Scientist: The target is a limonene-1,2-epoxide hydrolase domain-containing protein from Alphaproteobacteria: MMTNRDQALAFIELWSRRDLDAILAAMTDDCFYHNIPWPPLVGRDAIREGLAMFVGDAEAIDWRVLHAAETPDGAVLTERLDRFLIKGQWIEMPVMGTFELRDGLIARWRDYFDAAQFQQAMAALA

The starting antibody Fv, with each chain numbered sequentially, is: VH: QVQLVQSGAEVKKPGSSVKVSCKASGGSLTYLIIHWVRQAPGQGLEWIGRIVFSNGDTNYNQKFKGRATITADKSTSTAYMELSSLRSEDTAVYYCARPDYLFNELKSYWGQGTLVTVSS VL: QIQLTQSPSSLSASVGDRVTITCSASSSVYAVYWYQQKPGKAPKAWIYYTSKLFSGVPSRFSGSGSGTDYTLTISSLQPEDFATYYCQQDHRGIRTFGGGTKVEIK

Predicted complex (target, then binder):
Amino acid sequence: MMTNRDQALAFIELWSRRDLDAILAAMTDDCFYHNIPWPPLVGRDAIREGLAMFVGDAEAIDWRVLHAAETPDGAVLTERLDRFLIKGQWIEMPVMGTFELRDGLIARWRDYFDAAQFQQAMAALA
Amino acid sequence: QVQLVQSGAEVKKPGSSVKVSCKASGGSLTYLIIHWVRQAPGQGLEWIGRIVFSNGDTNYNQKFKGRATITADKSTSTAYMELSSLRSEDTAVYYCARPDYLFNELKSYWGQGTLVTVSS
Amino acid sequence: QIQLTQSPSSLSASVGDRVTITCSASSSVYAVYWYQQKPGKAPKAWIYYTSKLFSGVPSRFSGSGSGTDYTLTISSLQPEDFATYYCQQDHRGIRTFGGGTKVEIK
């Protein structure tokens, strides 16, 4: 029997394949995805457009889960180091993320991180 | 710059079909989604459907199922909307649009519109 | 499909007035989006995710609501605000628009 924790970890691993269609198939059709510093994206279409840069342009994605826990009500909490290979350089972002599941699919996903750190790393690639 | 450029105005007879094109340029095109929306004279906006370029997936407003066909050509980044069995009430401006928001950037892109006139 | 009913269908107001437009869904939706359209122009995205303003939208505009009931408010109507406003929702990749509310400056 797969726990919500196991399902969220499997979802995170999908990103190494860089297949946004497969990633979205693991989400509910009304999925709420919120990179907290930025506007939320709701629904597969909005999420697809919002993530095109990460998946379409990254040469590799390596999201490392440092800790993962499941709450009594089934939410999954993760501490990660999200690594992206873009223009030959690894960008590493510490992230705290939460996942809520419905019927084995990701229904809500929030990631907390330092947006200034990300913006600086992306600007250095220019 | 992101741009959506549509084909020109058309005049059609009842019972015929029309195919409107929408060419996308700029921005990320790998996972492009194009929506089609129409507006009859003096009327409101009406969503027809949308296509996901990466896998060809389509969704349609139930009102148009069986008459509307949305397709895409990934090599030219062009979407097409074909409406069959035209009636006078299909006279409208047809717009293509990209989704209303993007990751970390608040943008919305609409084509210039294509007037389709259906008259006998 | 989820139907959106906008009210009123039209209104006339003076510069400086507070204007409120409602959008009622036939069943619960997650969020509503608003568009502004001026005559002869394509619609412009105005408000996303119920309450968030698109870039360049004046702060006199606001949106609120949840479940089936949503509103767009203009706190102090300006001459450039006369337009038709549409609400829109997206449920499982199927979008619907409200019928529109035409705002006229008196």

All structures and effects on binding discussed here are computed rather than measured.

What does light-chain G93S do?

Colleague: It gives a poorer predicted binder than the starting design, which remains our baseline. The replacement adds a small polar side chain to CDR-L3 and restricts the backbone. Neither version is placed reliably on the target, so contacts cannot explain the decline.

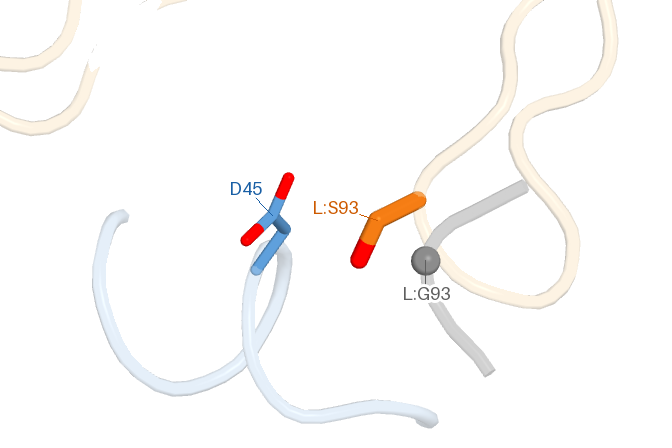
Light-chain G93S near target D45, with the old side chain in gray, the new one in orange and target residues in blue. These views use one predicted model apiece and draw its polar contacts as dashes; the text counts only contacts that most of the models share.

Scientist: What about heavy-chain Y31D, in CDR-H1?

Colleague: That design is also a poorer predicted binder. A broad aromatic ring gives way to a short acid, but the binding arrangement is uncertain before and after, so I cannot name a lost interaction.

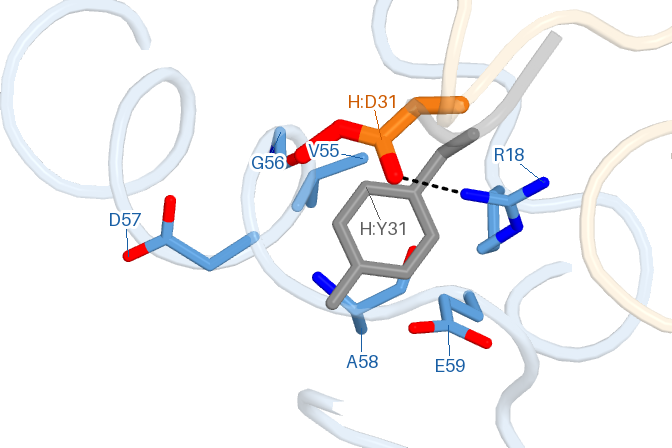
Heavy-chain Y31D with target R18 and V55 through E59, the old binder overlaid on the new pose.

Scientist: And heavy-chain I33Q, in the same loop?

Colleague: Predicted binding is poorer than the baseline's, so isoleucine stays. Glutamine puts a flexible, polar side chain where a branched, hydrophobic one sits. Without a trustworthy complex for either, the cause remains open.

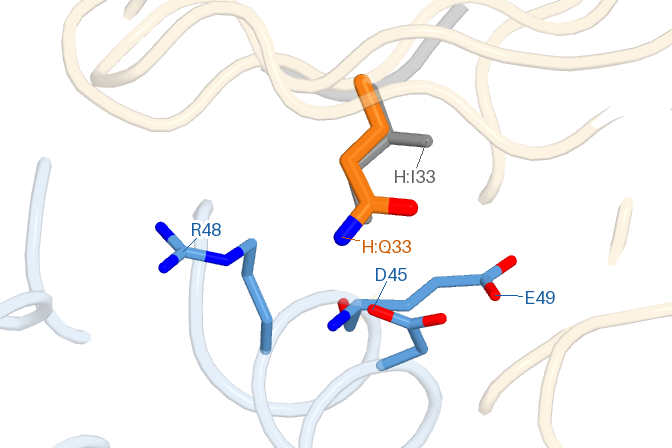
Heavy-chain I33Q with target D45, R48 and E49, the old binder overlaid on the new pose.

Scientist: How does heavy-chain Y101D fare?

Colleague: It makes a poorer predicted binder and is set aside. CDR-H3 loses aromatic surface and gains a negative charge. Either could matter, but neither design docks clearly enough to tell.

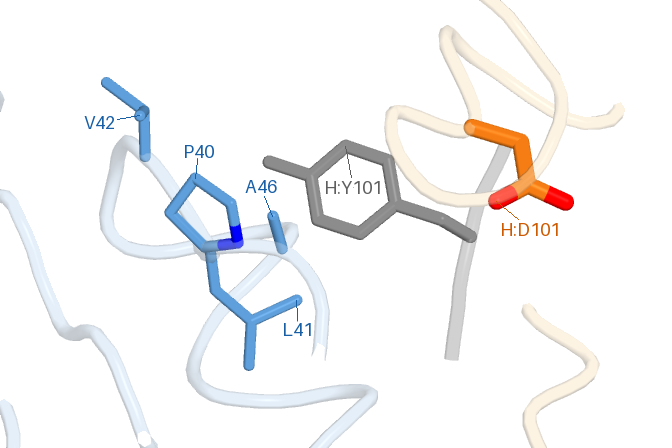
Heavy-chain Y101D beside target P40, L41, V42 and A46.

Scientist: What happens with heavy-chain P99E, also in CDR-H3?

Colleague: The result is a poorer predicted binder, and the baseline is unchanged. Glutamate removes proline's backbone constraint while adding an acid. The antibody's placement is unresolved in both cases, leaving no dependable contacts to compare.

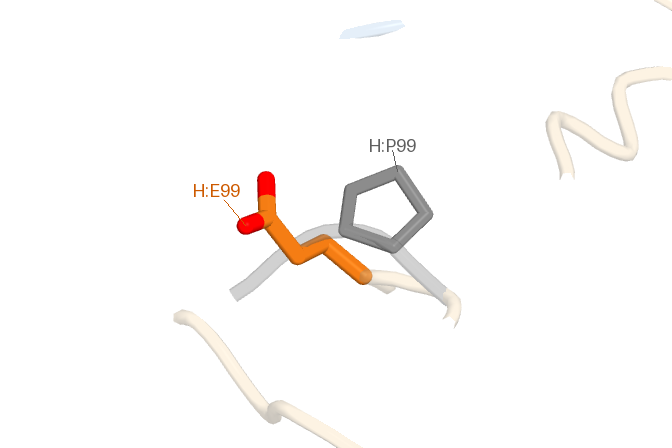
Heavy-chain P99E, the old binder overlaid on the new pose, with no target residue close enough to draw.

Scientist: Back in CDR-H1, what does heavy-chain Y31R do?

Colleague: It too is a poorer predicted binder, again with no reliable placement before or after. Both an acid and a base fall below tyrosine here, which suggests a preference for an uncharged or aromatic side chain. Tyrosine stays.

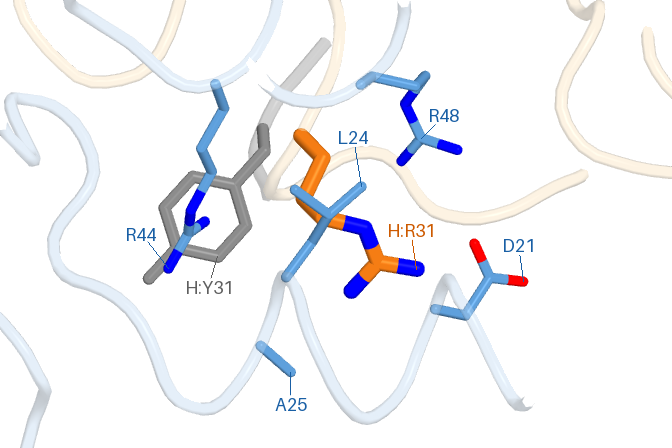
Heavy-chain Y31R with target D21, L24, A25, R44 and R48, the old binder overlaid on the new pose.

Scientist: What about light-chain K52Y, in CDR-L2?

Colleague: This is a far better predicted binder, and it becomes the baseline. The lysine version has no well-defined position on the target, whereas the tyrosine rests against target P39 and P40. Proline rings offer nonpolar surfaces that pair well with an aromatic face, so a ring plausibly suits this patch better than a flexible, charged chain.

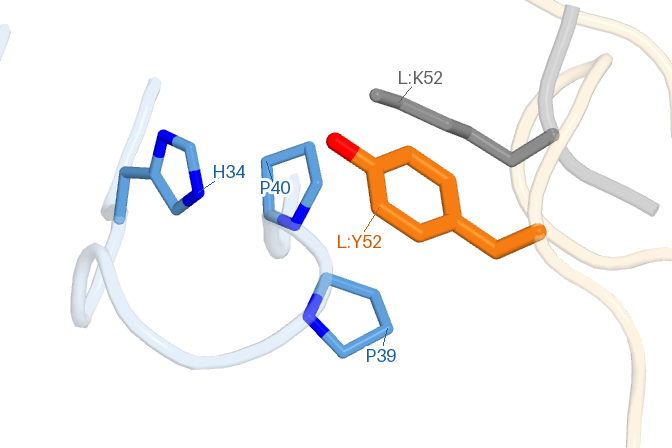
Light-chain K52Y beside target H34, P39 and P40.

Scientist: From that baseline, how does light-chain R92G compare?

Colleague: It is about as good a predicted binder, so arginine is retained. In CDR-L3, the arginine forms a salt bridge with target D29, while glycine makes no consistent contact. That bridge apparently adds little overall, perhaps because pairing charges costs them favorable interactions with water.

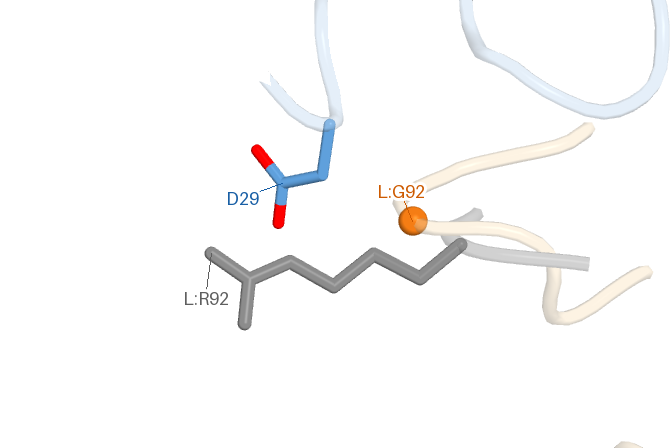
Light-chain R92G near target D29.

Scientist: And light-chain Y52R?

Colleague: That makes a far poorer predicted binder, so tyrosine stays. Arginine still lies against target P39 and P40, but light-chain Y48, in the framework, loses its hydrogen bond to the backbone of target P40. With lysine and arginine both well below tyrosine, I infer that reaching the prolines is insufficient, and that a flat, uncharged ring fits them better.

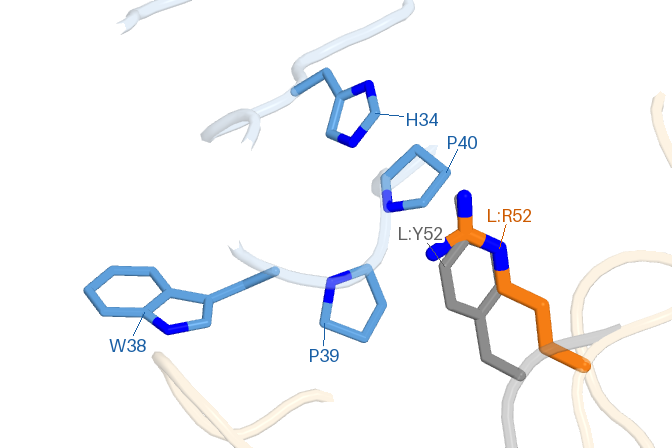
Light-chain Y52R beside target H34, W38, P39 and P40.

Scientist: What comes of heavy-chain G27A?

Colleague: Predicted binding is essentially unchanged, and the replacement is not carried forward. This CDR-H1 glycine only grazes target M53, and alanine has no persistent contact. Heavy-chain L102 also loses its packing against target M53, as does heavy-chain L106 against target P39. The contacts do not explain why those losses cost so little.

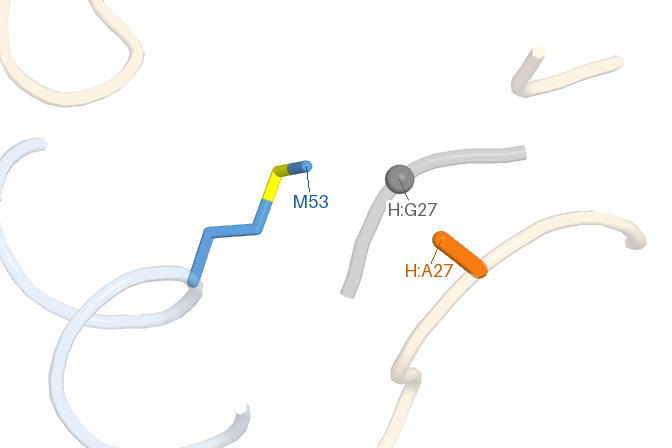
Heavy-chain G27A near target M53.

Scientist: How about heavy-chain N104G, in CDR-H3?

Colleague: The design is a far better predicted binder and becomes the baseline, keeping light-chain Y52. Asparagine sits against target W38, while glycine only brushes target W38 and P39. The gains appear elsewhere. Heavy-chain Y101 forms a backbone-to-backbone hydrogen bond with target E49, heavy-chain L102 meets target F54, and heavy-chain Y31 meets target D21. Glycine's small size and backbone freedom may let the loop settle so that other residues fit more closely.

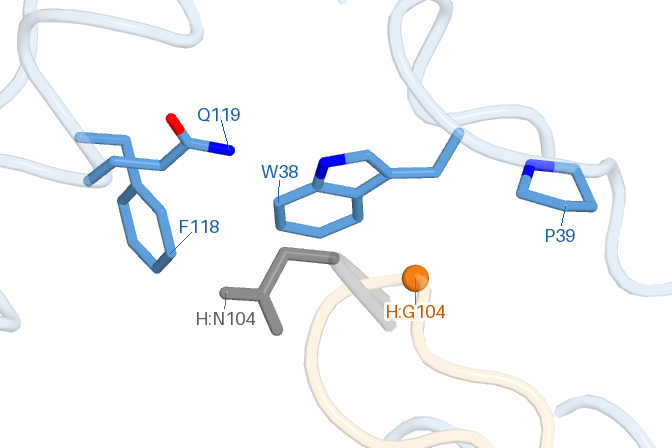
Heavy-chain N104G among target W38, P39, F118 and Q119.

Scientist: What does heavy-chain G104L do at that position?

Colleague: It yields a far poorer predicted binder, so glycine stays. In place of glycine's light contact with target W38 and P39, leucine just reaches target F118 and M122. Light-chain R92 gains packing against target D29, but heavy-chain S28 and Y31 lose theirs against target G56 and D21, respectively. Heavy-chain S54 also loses its hydrogen bond to target R48. Changes across several loops suggest that the added bulk shifts how the antibody sits.

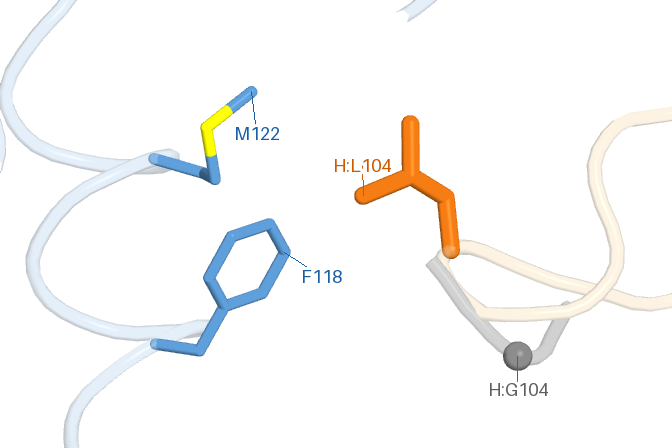
Heavy-chain G104L with target F118 and M122, the old binder overlaid on the new pose.

Scientist: What about light-chain Y52F?

Colleague: It is a comparable predicted binder, and the baseline keeps tyrosine. Phenylalanine covers the same target residues, P39 and P40. Elsewhere, light-chain R95 gains a salt bridge with target E49, while heavy-chain Y31 loses its packing against target D21. Since phenylalanine lacks only tyrosine's hydroxyl, the ring seems to be what matters here.

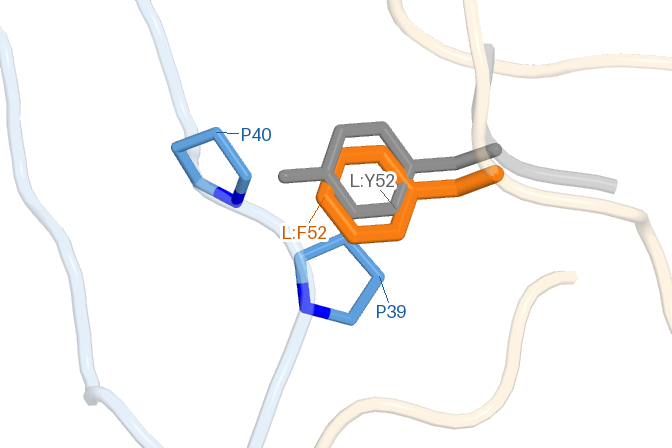
Light-chain Y52F beside target P39 and P40.

Scientist: And heavy-chain G104F?

Colleague: Phenylalanine there makes a far poorer predicted binder and is not kept. It packs against target W38, which glycine only skims. However, the backbone hydrogen bond between heavy-chain Y101 and target E49 disappears, along with the packing of heavy-chain L102 against target F54 and heavy-chain Y31 against target D21. These are the very contacts that arrive with glycine. Asparagine, leucine and phenylalanine all fall far below it, so this position probably needs room or flexibility more than a contact of its own.

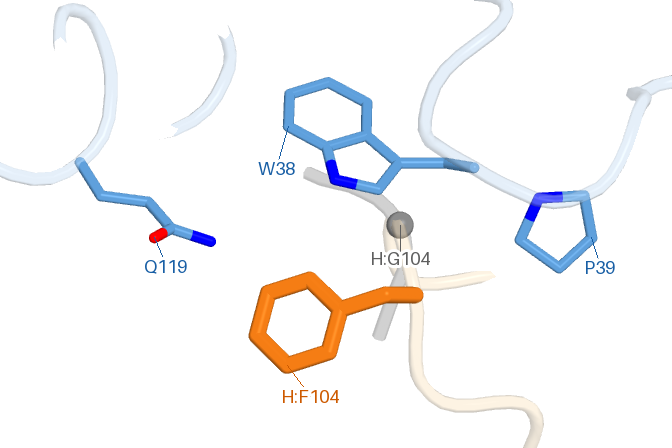
Heavy-chain G104F near target W38, P39 and Q119.

Scientist: How does heavy-chain P99R compare?

Colleague: It is a better predicted binder and becomes the baseline. Both proline and arginine lie against target E49. Nearby, the packing rearranges: heavy-chain S28 trades target G56 for A52, and heavy-chain Y101 trades target A46 for G50. Heavy-chain Y31 gains contact with target R48 but loses a hydrogen bond to the backbone of target R18. A positive charge may suit the acidic target E49, which would also fit glutamate's poorer showing here in the starting design. That is an inference, as this arginine has no modelled salt bridge.

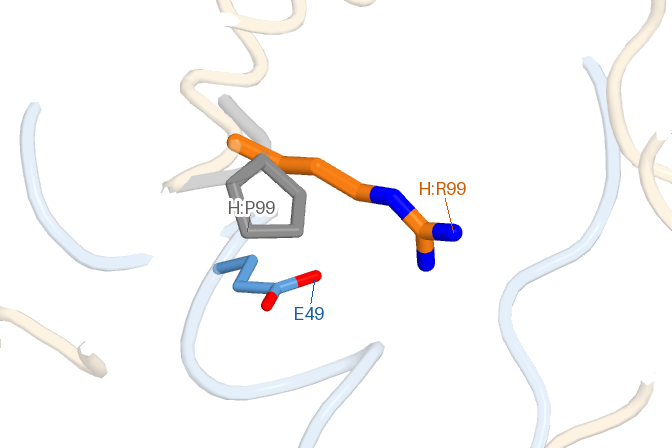
Heavy-chain P99R beside target E49.

Scientist: Which design ranks highest overall?

Colleague: The one combining light-chain K52Y with heavy-chain N104G and P99R. It is a far better predicted binder than the start, with a confidently modelled interface. Its sequence is: VH: QVQLVQSGAEVKKPGSSVKVSCKASGGSLTYLIIHWVRQAPGQGLEWIGRIVFSNGDTNYNQKFKGRATITADKSTSTAYMELSSLRSEDTAVYYCARRDYLFGELKSYWGQGTLVTVSS VL: QIQLTQSPSSLSASVGDRVTITCSASSSVYAVYWYQQKPGKAPKAWIYYTSYLFSGVPSRFSGSGSGTDYTLTISSLQPEDFATYYCQQDHRGIRTFGGGTKVEIK

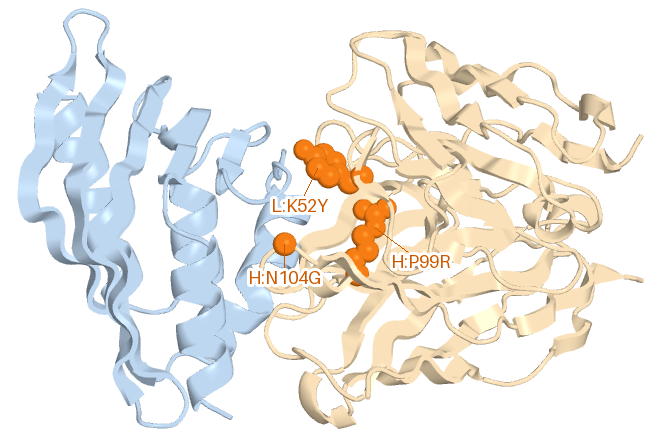
The whole final complex, with the target in pale blue, the binder in pale orange and side chains that differ from the start as orange spheres.

Scientist: What does this target want from a binder?

Colleague: The predictions favor an aromatic ring, tyrosine or phenylalanine, at light-chain 52, facing the target's P39 and P40 patch alongside light-chain Y48 and Y49. In CDR-H3, they favor glycine at heavy-chain 104 and arginine at heavy-chain 99, next to target E49. Between those positions, large hydrophobic side chains supply the packing. Heavy-chain Y101 meets target L41 and G50, heavy-chain L102 meets target M53, and heavy-chain F103 meets target W38, F118 and M122.

In CDR-H1, they favor keeping heavy-chain Y31, which hydrogen-bonds to the backbone of target L20 and lies against target R48, A52 and V55, and heavy-chain I33, against target D45, R48 and E49. Arginines pair with the target's acids: heavy-chain R50 with D45, light-chain R95 with E49, and light-chain R92 with D29 and D30. Of these, only light-chain R92 is varied, and it appears dispensable in that design.

The predictions argue most strongly against lysine or arginine at light-chain 52 and added bulk at heavy-chain 104. With less structural support, they also disfavor charge at heavy-chain 31, glutamine at heavy-chain 33, acids at heavy-chain 99 or 101, and serine at light-chain 93.